The target is an HPt domain-containing protein from Desulfovibrionaceae.

Target sequence: MDAASIAGALGKIGYDVDLYLDLCRICLQEIPVLRERLAGCPAQGSEEVFRLAHSCKNTCGAIGADICAALCARVETAARAGDAGETGALVGELVPELVRVEATVRRVLEDPVAYGLVPPE

Starting nanobody, numbered sequentially along the chain: QVQLQESGGGLVQAGGSLRLSCAASGSTSGIGTMGWYRQAPGKLRELVAAISSRGRTFYADSVKGRFTISRDNAKNTVYLQMNSLKAEDTAVYYCNAWVKRSGVAEPYWGQGTQVTVSS

The predicted pose of the binder on its target:
Amino acid sequence: MDAASIAGALGKIGYDVDLYLDLCRICLQEIPVLRERLAGCPAQGSEEVFRLAHSCKNTCGAIGADICAALCARVETAARAGDAGETGALVGELVPELVRVEATVRRVLEDPVAYGLVPPE
Amino acid sequence: QVQLQESGGGLVQAGGSLRLSCAASGSTSGIGTMGWYRQAPGKLRELVAAISSRGRTFYADSVKGRFTISRDNAKNTVYLQMNSLKAEDTAVYYCNAWVKRSGVAEPYWGQGTQVTVSS
């Protein structure tokens, strides 16, 4: 997640920094649960993996985590097709990306100004 | 603290409409973003829509064009107008509010209201 991706996400919500930061807080609450359940992919079945990836795509897309959202979309497609091998491989790429997004979002919330986000007072 | 009370759920035929309301009461100063989540049985709770105190909105892709979130800041009330309802919209809908105090934001949740869309 970089400055251009954050700016793109802000533009979709009218540059409302408070809303953006609240969406980031939502994302932080959801990512650990999503990551844990996705890491159990072989035990979960393709319908569950599809729904987790769909939720993850929505959450990551909302804050401009575009690499993560794109991986989620690919997991969705593979899970819908019933391709267990590709689904497993893509989840293996997605879980580390979720760790990276979580770390970045924590830093954004700790110091929004460093990311060009000045909350109104 | 802050209490959230949802209303307006019920049974509706596919293609129909419902309007949900959620009123915040208690220590309502500092309420920022309000929103709606939904949870179908056996699924994760998912964000449906959010609205800032300035009126800027966010919608999940699955509801864009069909649902409209709005708020009345004087009443601390958020609304969800749900049109063109589908069976897939069947869920318990939860109201949410983020409250900022001393630089810390905390979420508050309603008890939920059931929406059931029949075919």

All structures and binding effects described here come from prediction, and none has been measured.

## Candidate 1: position 50

Changing the nanobody's alanine 50 to serine, in CDR2, is strongly disfavored by the calculation. Ala50 only grazes the target's Leu19, and with serine the model finds no reliable pose. The added hydroxyl may be poorly accommodated beside a hydrocarbon side chain. The starting design remains the template.

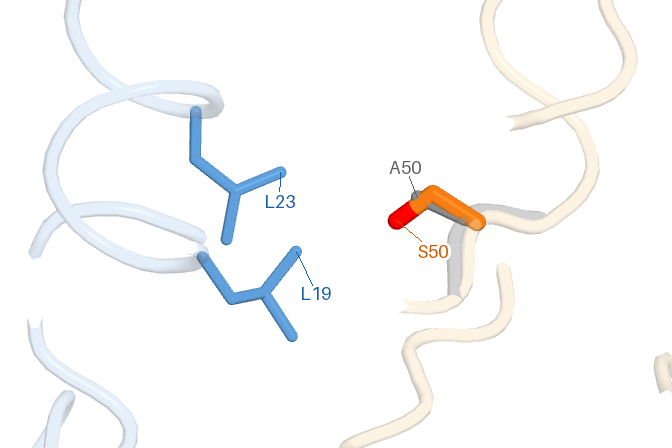
Serine (orange) replaces alanine 50 (gray) near target Leu19 and Leu23 (blue), with the variant laid onto the template's pose. Dashes in these pictures mark polar contacts in a single prediction; the text counts only contacts that most of the models share.

## Candidate 2: position 33

The change of threonine 33 to isoleucine, in CDR1, is predicted to weaken binding greatly. Thr33 rests against the target's Asp22 and hydrogen-bonds to it through both side chain and backbone. Isoleucine keeps the branched shape but is larger and has no hydroxyl, which may be why no dependable pose emerges.

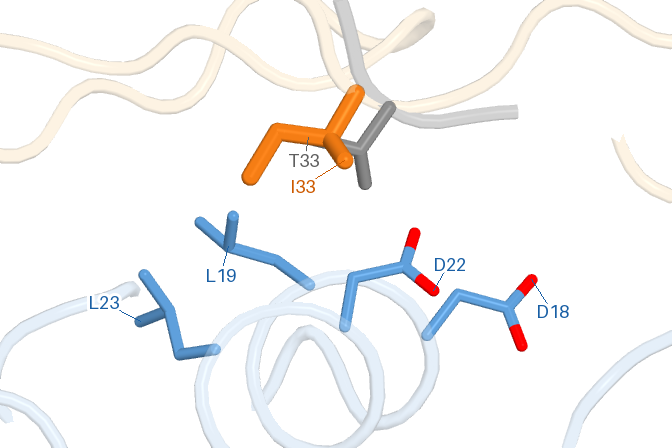
Threonine 33 to isoleucine, with target Asp18, Leu19, Asp22 and Leu23.

## Candidate 3: positions 52 and 54

With serine 52 to arginine and arginine 54 to leucine, both in CDR2, the nanobody is far less likely to bind, by the model. In the template, Ser52 hydrogen-bonds to the target's Asp16 and Arg54 brushes the same residue. The candidate cannot be placed with confidence. Crowding at 52 and loss of charge at 54 are both plausible causes, and this pairing cannot separate them.

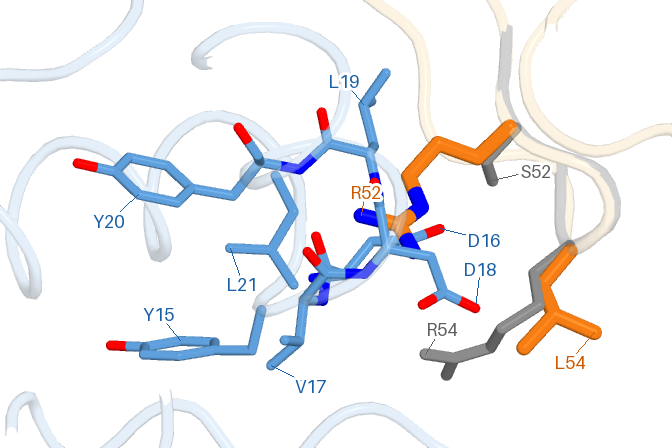
Serine 52 to arginine and arginine 54 to leucine, laid onto the template's pose near target residues Tyr15 through Leu21.

## Candidate 4: position 100

Changing lysine 100 to phenylalanine, in CDR3, sends computed binding sharply down. Lys100 forms a salt bridge with the target's Asp18, although it also lies near the like charge of Arg25. Phenylalanine gives no settled pose. Beyond removing the bridge, it brings a large nonpolar ring to a charged patch, probably a poor match.

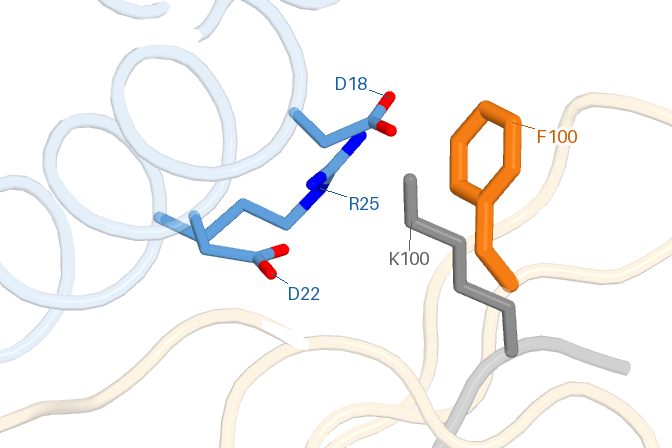
Lysine 100 to phenylalanine, with target Asp18, Asp22 and Arg25.

## Candidate 5: positions 56 and 100

Arginine 56 to proline in CDR2, together with lysine 100 to glutamate, is favored by the calculation. Arg56 lies against the target's Gly14 and Asp16, whereas proline keeps only the Asp16 contact. Glu100 gives up both the bridge to Asp18 and the proximity to Arg25, and finds no lasting partner.

Elsewhere, the nanobody's Leu44 gains contact with target Val33 and its Ser52 with target Leu19, while Thr33 loses its backbone hydrogen bond to Asp22. Proline may steady the loop, but neither change can be credited from this comparison alone. Both enter the template.

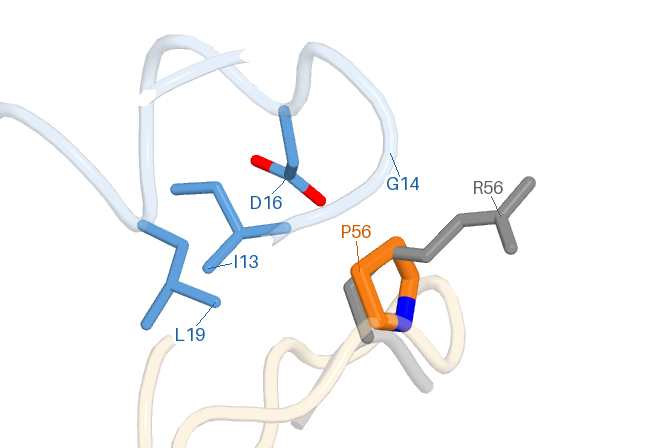
Arginine 56 to proline, with target Ile13, Gly14, Asp16 and Leu19.

## Candidate 6: position 33

A candidate with threonine 33 to asparagine is predicted to bind much more weakly. Like threonine, asparagine touches the target's Leu19 and Asp22 and hydrogen-bonds to Asp22. It even adds a bond to the backbone of Asp18, while the nanobody's Leu44 loses target Val33. These contacts do not explain so large a decline, but they suggest that hydrogen bonding alone is not enough here.

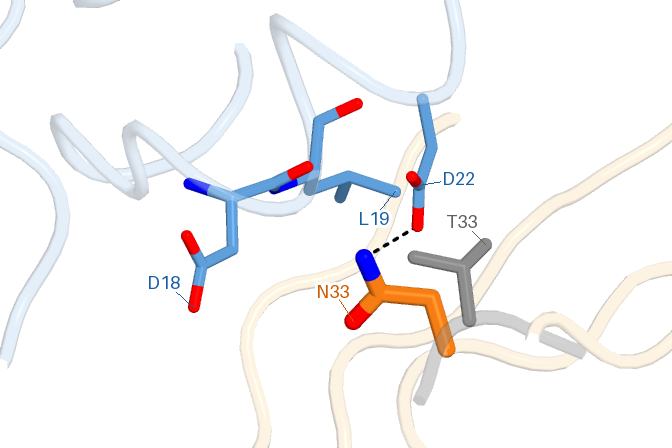
Threonine 33 to asparagine, with target Asp18, Leu19 and Asp22.

## Candidate 7: position 58

Changing phenylalanine 58 to glutamine, in CDR2, is heavily disfavored by the calculation. The template's ring sits against the target's Ile13, Leu23 and Ala62, a wholly nonpolar group. A flexible, polar amide probably covers that surface poorly, and the model reaches no trustworthy pose.

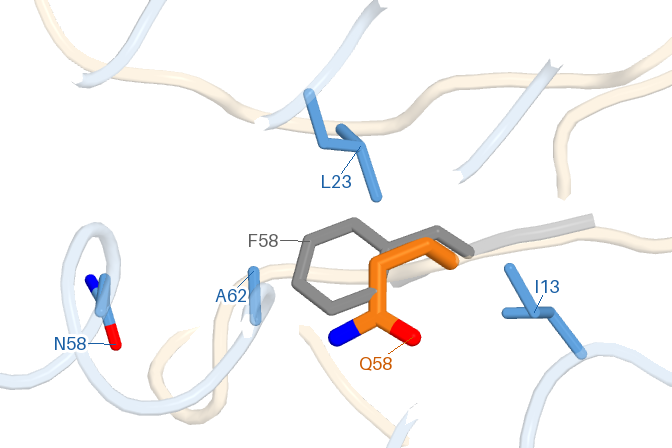
Phenylalanine 58 to glutamine, with target Ile13, Leu23, Asn58 and Ala62.

## Candidate 8: position 58

With phenylalanine 58 to tyrosine, computed binding drops steeply. The ring that meets target Ile13, Leu23 and Ala62 is retained, yet the pose becomes uncertain. Since the only addition is a hydroxyl, the site seems to lack either room for it or a partner to replace the water it would shed.

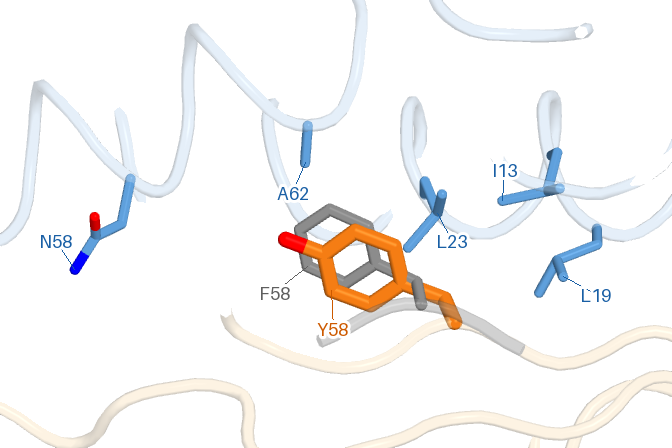
Phenylalanine 58 to tyrosine, with target Ile13, Leu19, Leu23, Asn58 and Ala62.

## Candidate 9: position 58

The change of phenylalanine 58 to arginine leaves the nanobody much less likely to bind, by the model. A long, charged side chain replaces the ring on the same nonpolar patch, and no convincing complex results. All the substitutes at this position add polarity, which suggests a need for a purely hydrophobic group. Phe58 stays.

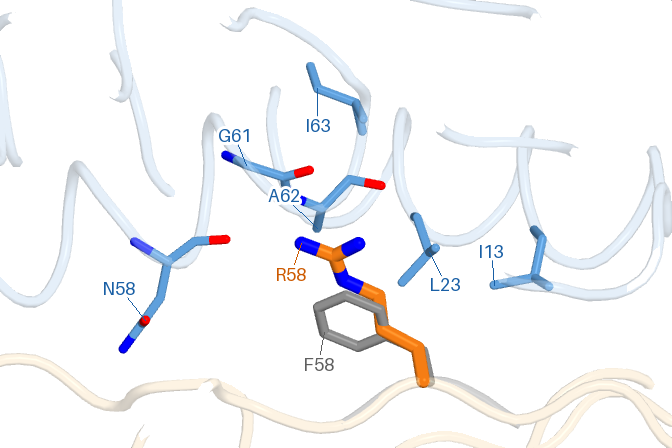
Phenylalanine 58 to arginine, laid onto the template's pose near target Ile13, Leu23, Asn58 and Ala62.

## Candidate 10: position 100

Changing glutamate 100 to lysine is predicted to strengthen binding. Where glutamate has no stable contact, lysine restores the salt bridge to the target's Asp18. That apparently outweighs its nearness to Arg25 and the loss of the contacts from Leu44 to target Val33 and from Ser52 to target Leu19.

This candidate becomes the template. It differs from the starting design only by Pro56, so the gain in candidate 5 can now be traced to the proline.

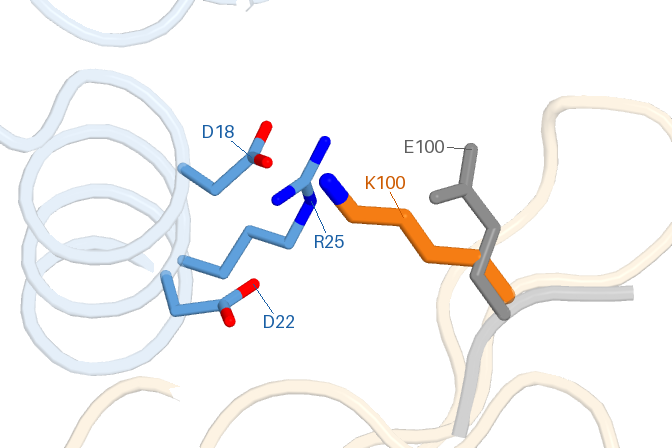
Glutamate 100 to lysine, with target Asp18, Asp22 and Arg25.

## Candidate 11: positions 33 and 56

Combining threonine 33 to serine with proline 56 to arginine is predicted to weaken binding severely. In the template, Thr33 touches target Leu19 and bonds to Asp22, while Pro56 rests on Asp16. The candidate has no reliable pose. Undoing the proline probably costs something, but the starting design holds a pose with Arg56, which implicates serine too. Threonine's methyl group may matter alongside its hydroxyl.

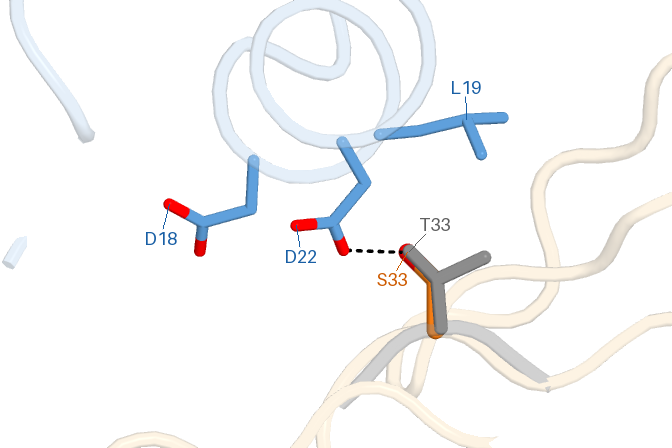
Threonine 33 to serine, with target Asp18, Leu19 and Asp22.

## Candidate 12: position 52

Changing serine 52 to glycine leaves computed binding about the same. The hydrogen bond to the target's Asp16 disappears, and glycine merely skims Asp16 and Leu19. The nanobody's Arg54 also loses the salt bridge it now makes with Asp16, and Phe58 loses target Ile13. The contacts do not show why these losses cost so little, but the serine's bond appears dispensable. The template keeps Ser52.

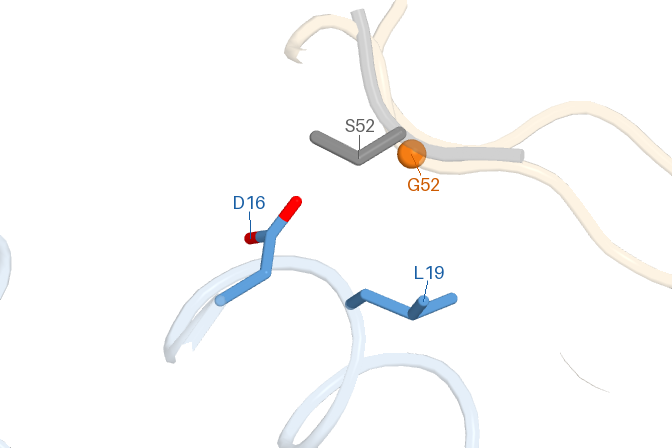
Serine 52 to glycine, with target Asp16 and Leu19.

## Candidate 13: positions 54 and 98

A candidate carrying arginine 54 to leucine and tryptophan 98 to phenylalanine is predicted to bind more weakly. Arg54 forms salt bridges with the target's Asp16 and Asp18 and touches Pro120, while leucine retains only a glancing contact with Asp16. In CDR3, the smaller ring at 98 still covers target Asp22, Arg25 and Ile26 but no longer reaches Gln29. Lys100 also ceases to sit near Arg25. Lost charge pairing, reduced ring surface or both could account for the decline.

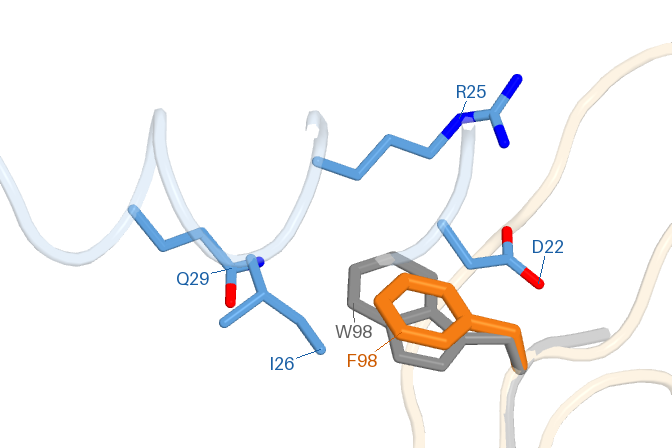
Tryptophan 98 to phenylalanine, with target Asp22, Arg25, Ile26 and Gln29.

## Candidate 14: position 50

Computed binding falls a long way on changing alanine 50 to threonine. Alanine's light touch on target Leu19 gives way to an unresolved pose, as it does with serine. Both substitutes add bulk and a hydroxyl, so a residue with little contact may still need to be small or nonpolar.

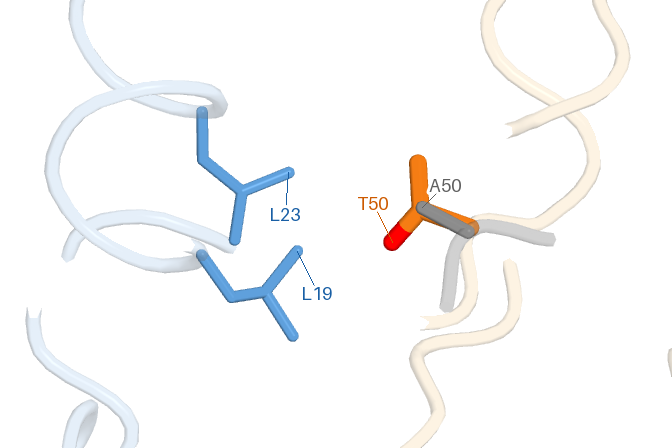
Alanine 50 to threonine, with target Leu19 and Leu23.

## Candidate 15: position 107

Changing proline 107 to glutamine, in CDR3, makes the nanobody more likely to bind, by the model. Proline scarcely reaches the target's Gln29, whereas glutamine hydrogen-bonds to it. A longer side chain whose amide can both donate and accept suits this polar partner, and the new bond plausibly explains the gain. Gln107 joins the template.

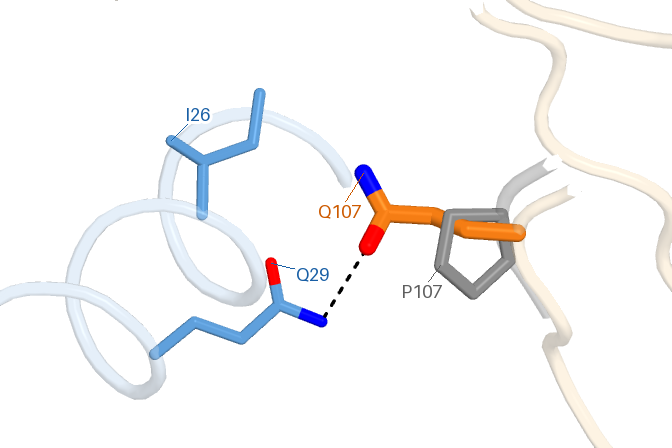
Proline 107 to glutamine, with target Ile26 and Gln29.

## Candidate 16: positions 52 and 98

Serine 52 to phenylalanine, paired with tryptophan 98 to asparagine, is strongly disfavored by the calculation. The template's Ser52 bonds to target Asp16, and its Trp98 spreads over Asp22, Arg25 and Ile26. The candidate yields no credible pose. Since glycine is tolerated at 52, added bulk is a likelier problem there than the lost bond, though removing the broad ring at 98 could equally be responsible.

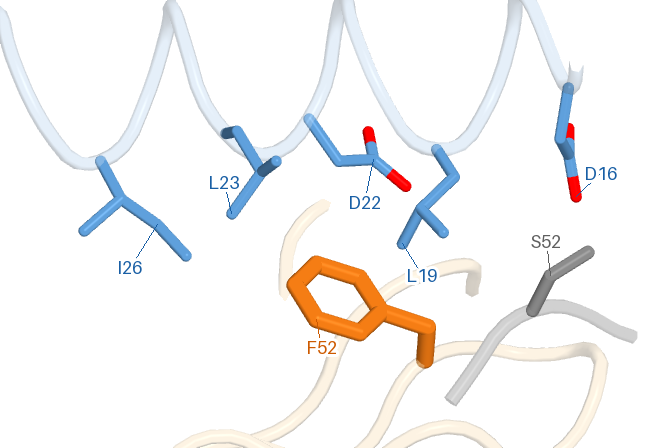
Serine 52 to phenylalanine, with target Asp16, Leu19, Asp22, Leu23 and Ile26.

## Candidate 17: position 56

The change of proline 56 to valine is predicted to weaken binding. Valine extends proline's contact with target Asp16 to Ile13 and Leu19. The nanobody's Leu47 also gains target Ile26, and its Asp61 makes a backbone hydrogen bond to target Asn58, while Arg54 loses Pro120. The added contacts do not account for the outcome. Proline's advantage over both valine and arginine may lie in restraining the backbone, and it stays.

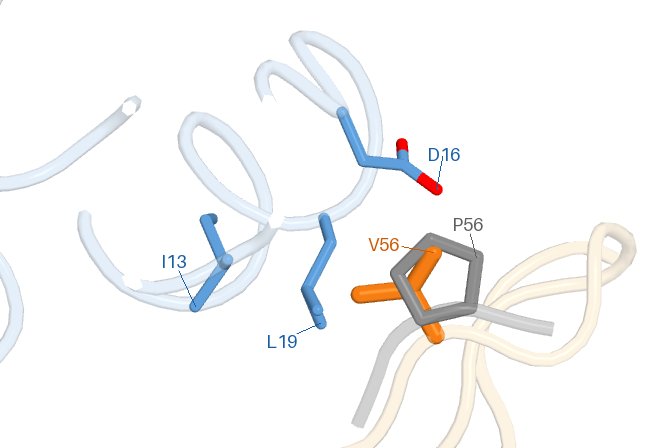
Proline 56 to valine, with target Ile13, Asp16 and Leu19.

## What the predictions favor

The best design is candidate 15, which carries arginine 56 to proline and proline 107 to glutamine. It is predicted to bind much more tightly than the starting nanobody, with a confidently modelled interface.

Final sequence: QVQLQESGGGLVQAGGSLRLSCAASGSTSGIGTMGWYRQAPGKLRELVAAISSRGPTFYADSVKGRFTISRDNAKNTVYLQMNSLKAEDTAVYYCNAWVKRSGVAEQYWGQGTQVTVSS

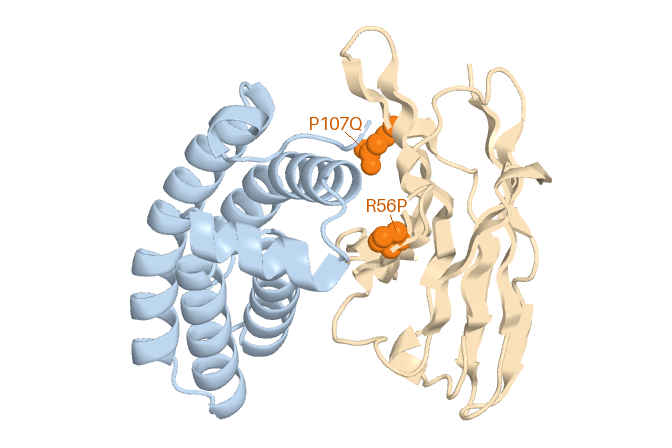
The final complex, with the target pale blue, the nanobody pale orange and the side chains that differ from the start as orange spheres.

The predictions favor a binder that covers the target's nonpolar patches closely. Phenylalanine at 58 suits target Ile13, Leu23 and Ala62, and tryptophan at 98 lies across Asp22, Arg25 and Ile26, although it is never varied alone. The framework's Tyr37 meets target Ile26 and its Leu44 meets Leu34, Arg37 and Leu52, but neither is tested.

Along the target's acidic stretch, the model prefers threonine at 33, bonded to Asp22, and lysine at 100, which pairs with Asp22 in the final design and with Asp18 in earlier ones. Arginine at 54 complements Asp16, though its own contribution is not isolated. Proline is favored at 56, glutamine at 107 opposite target Gln29, and small residues at 50 and probably 52.

The calculations argue against polar groups at 58, hydroxyl-bearing side chains at 50, phenylalanine or glutamate at 100, and even close relatives of threonine at 33. They also caution against judging a change by the contacts it adds, since Asn33 and Val56 each make new ones while computed binding goes down.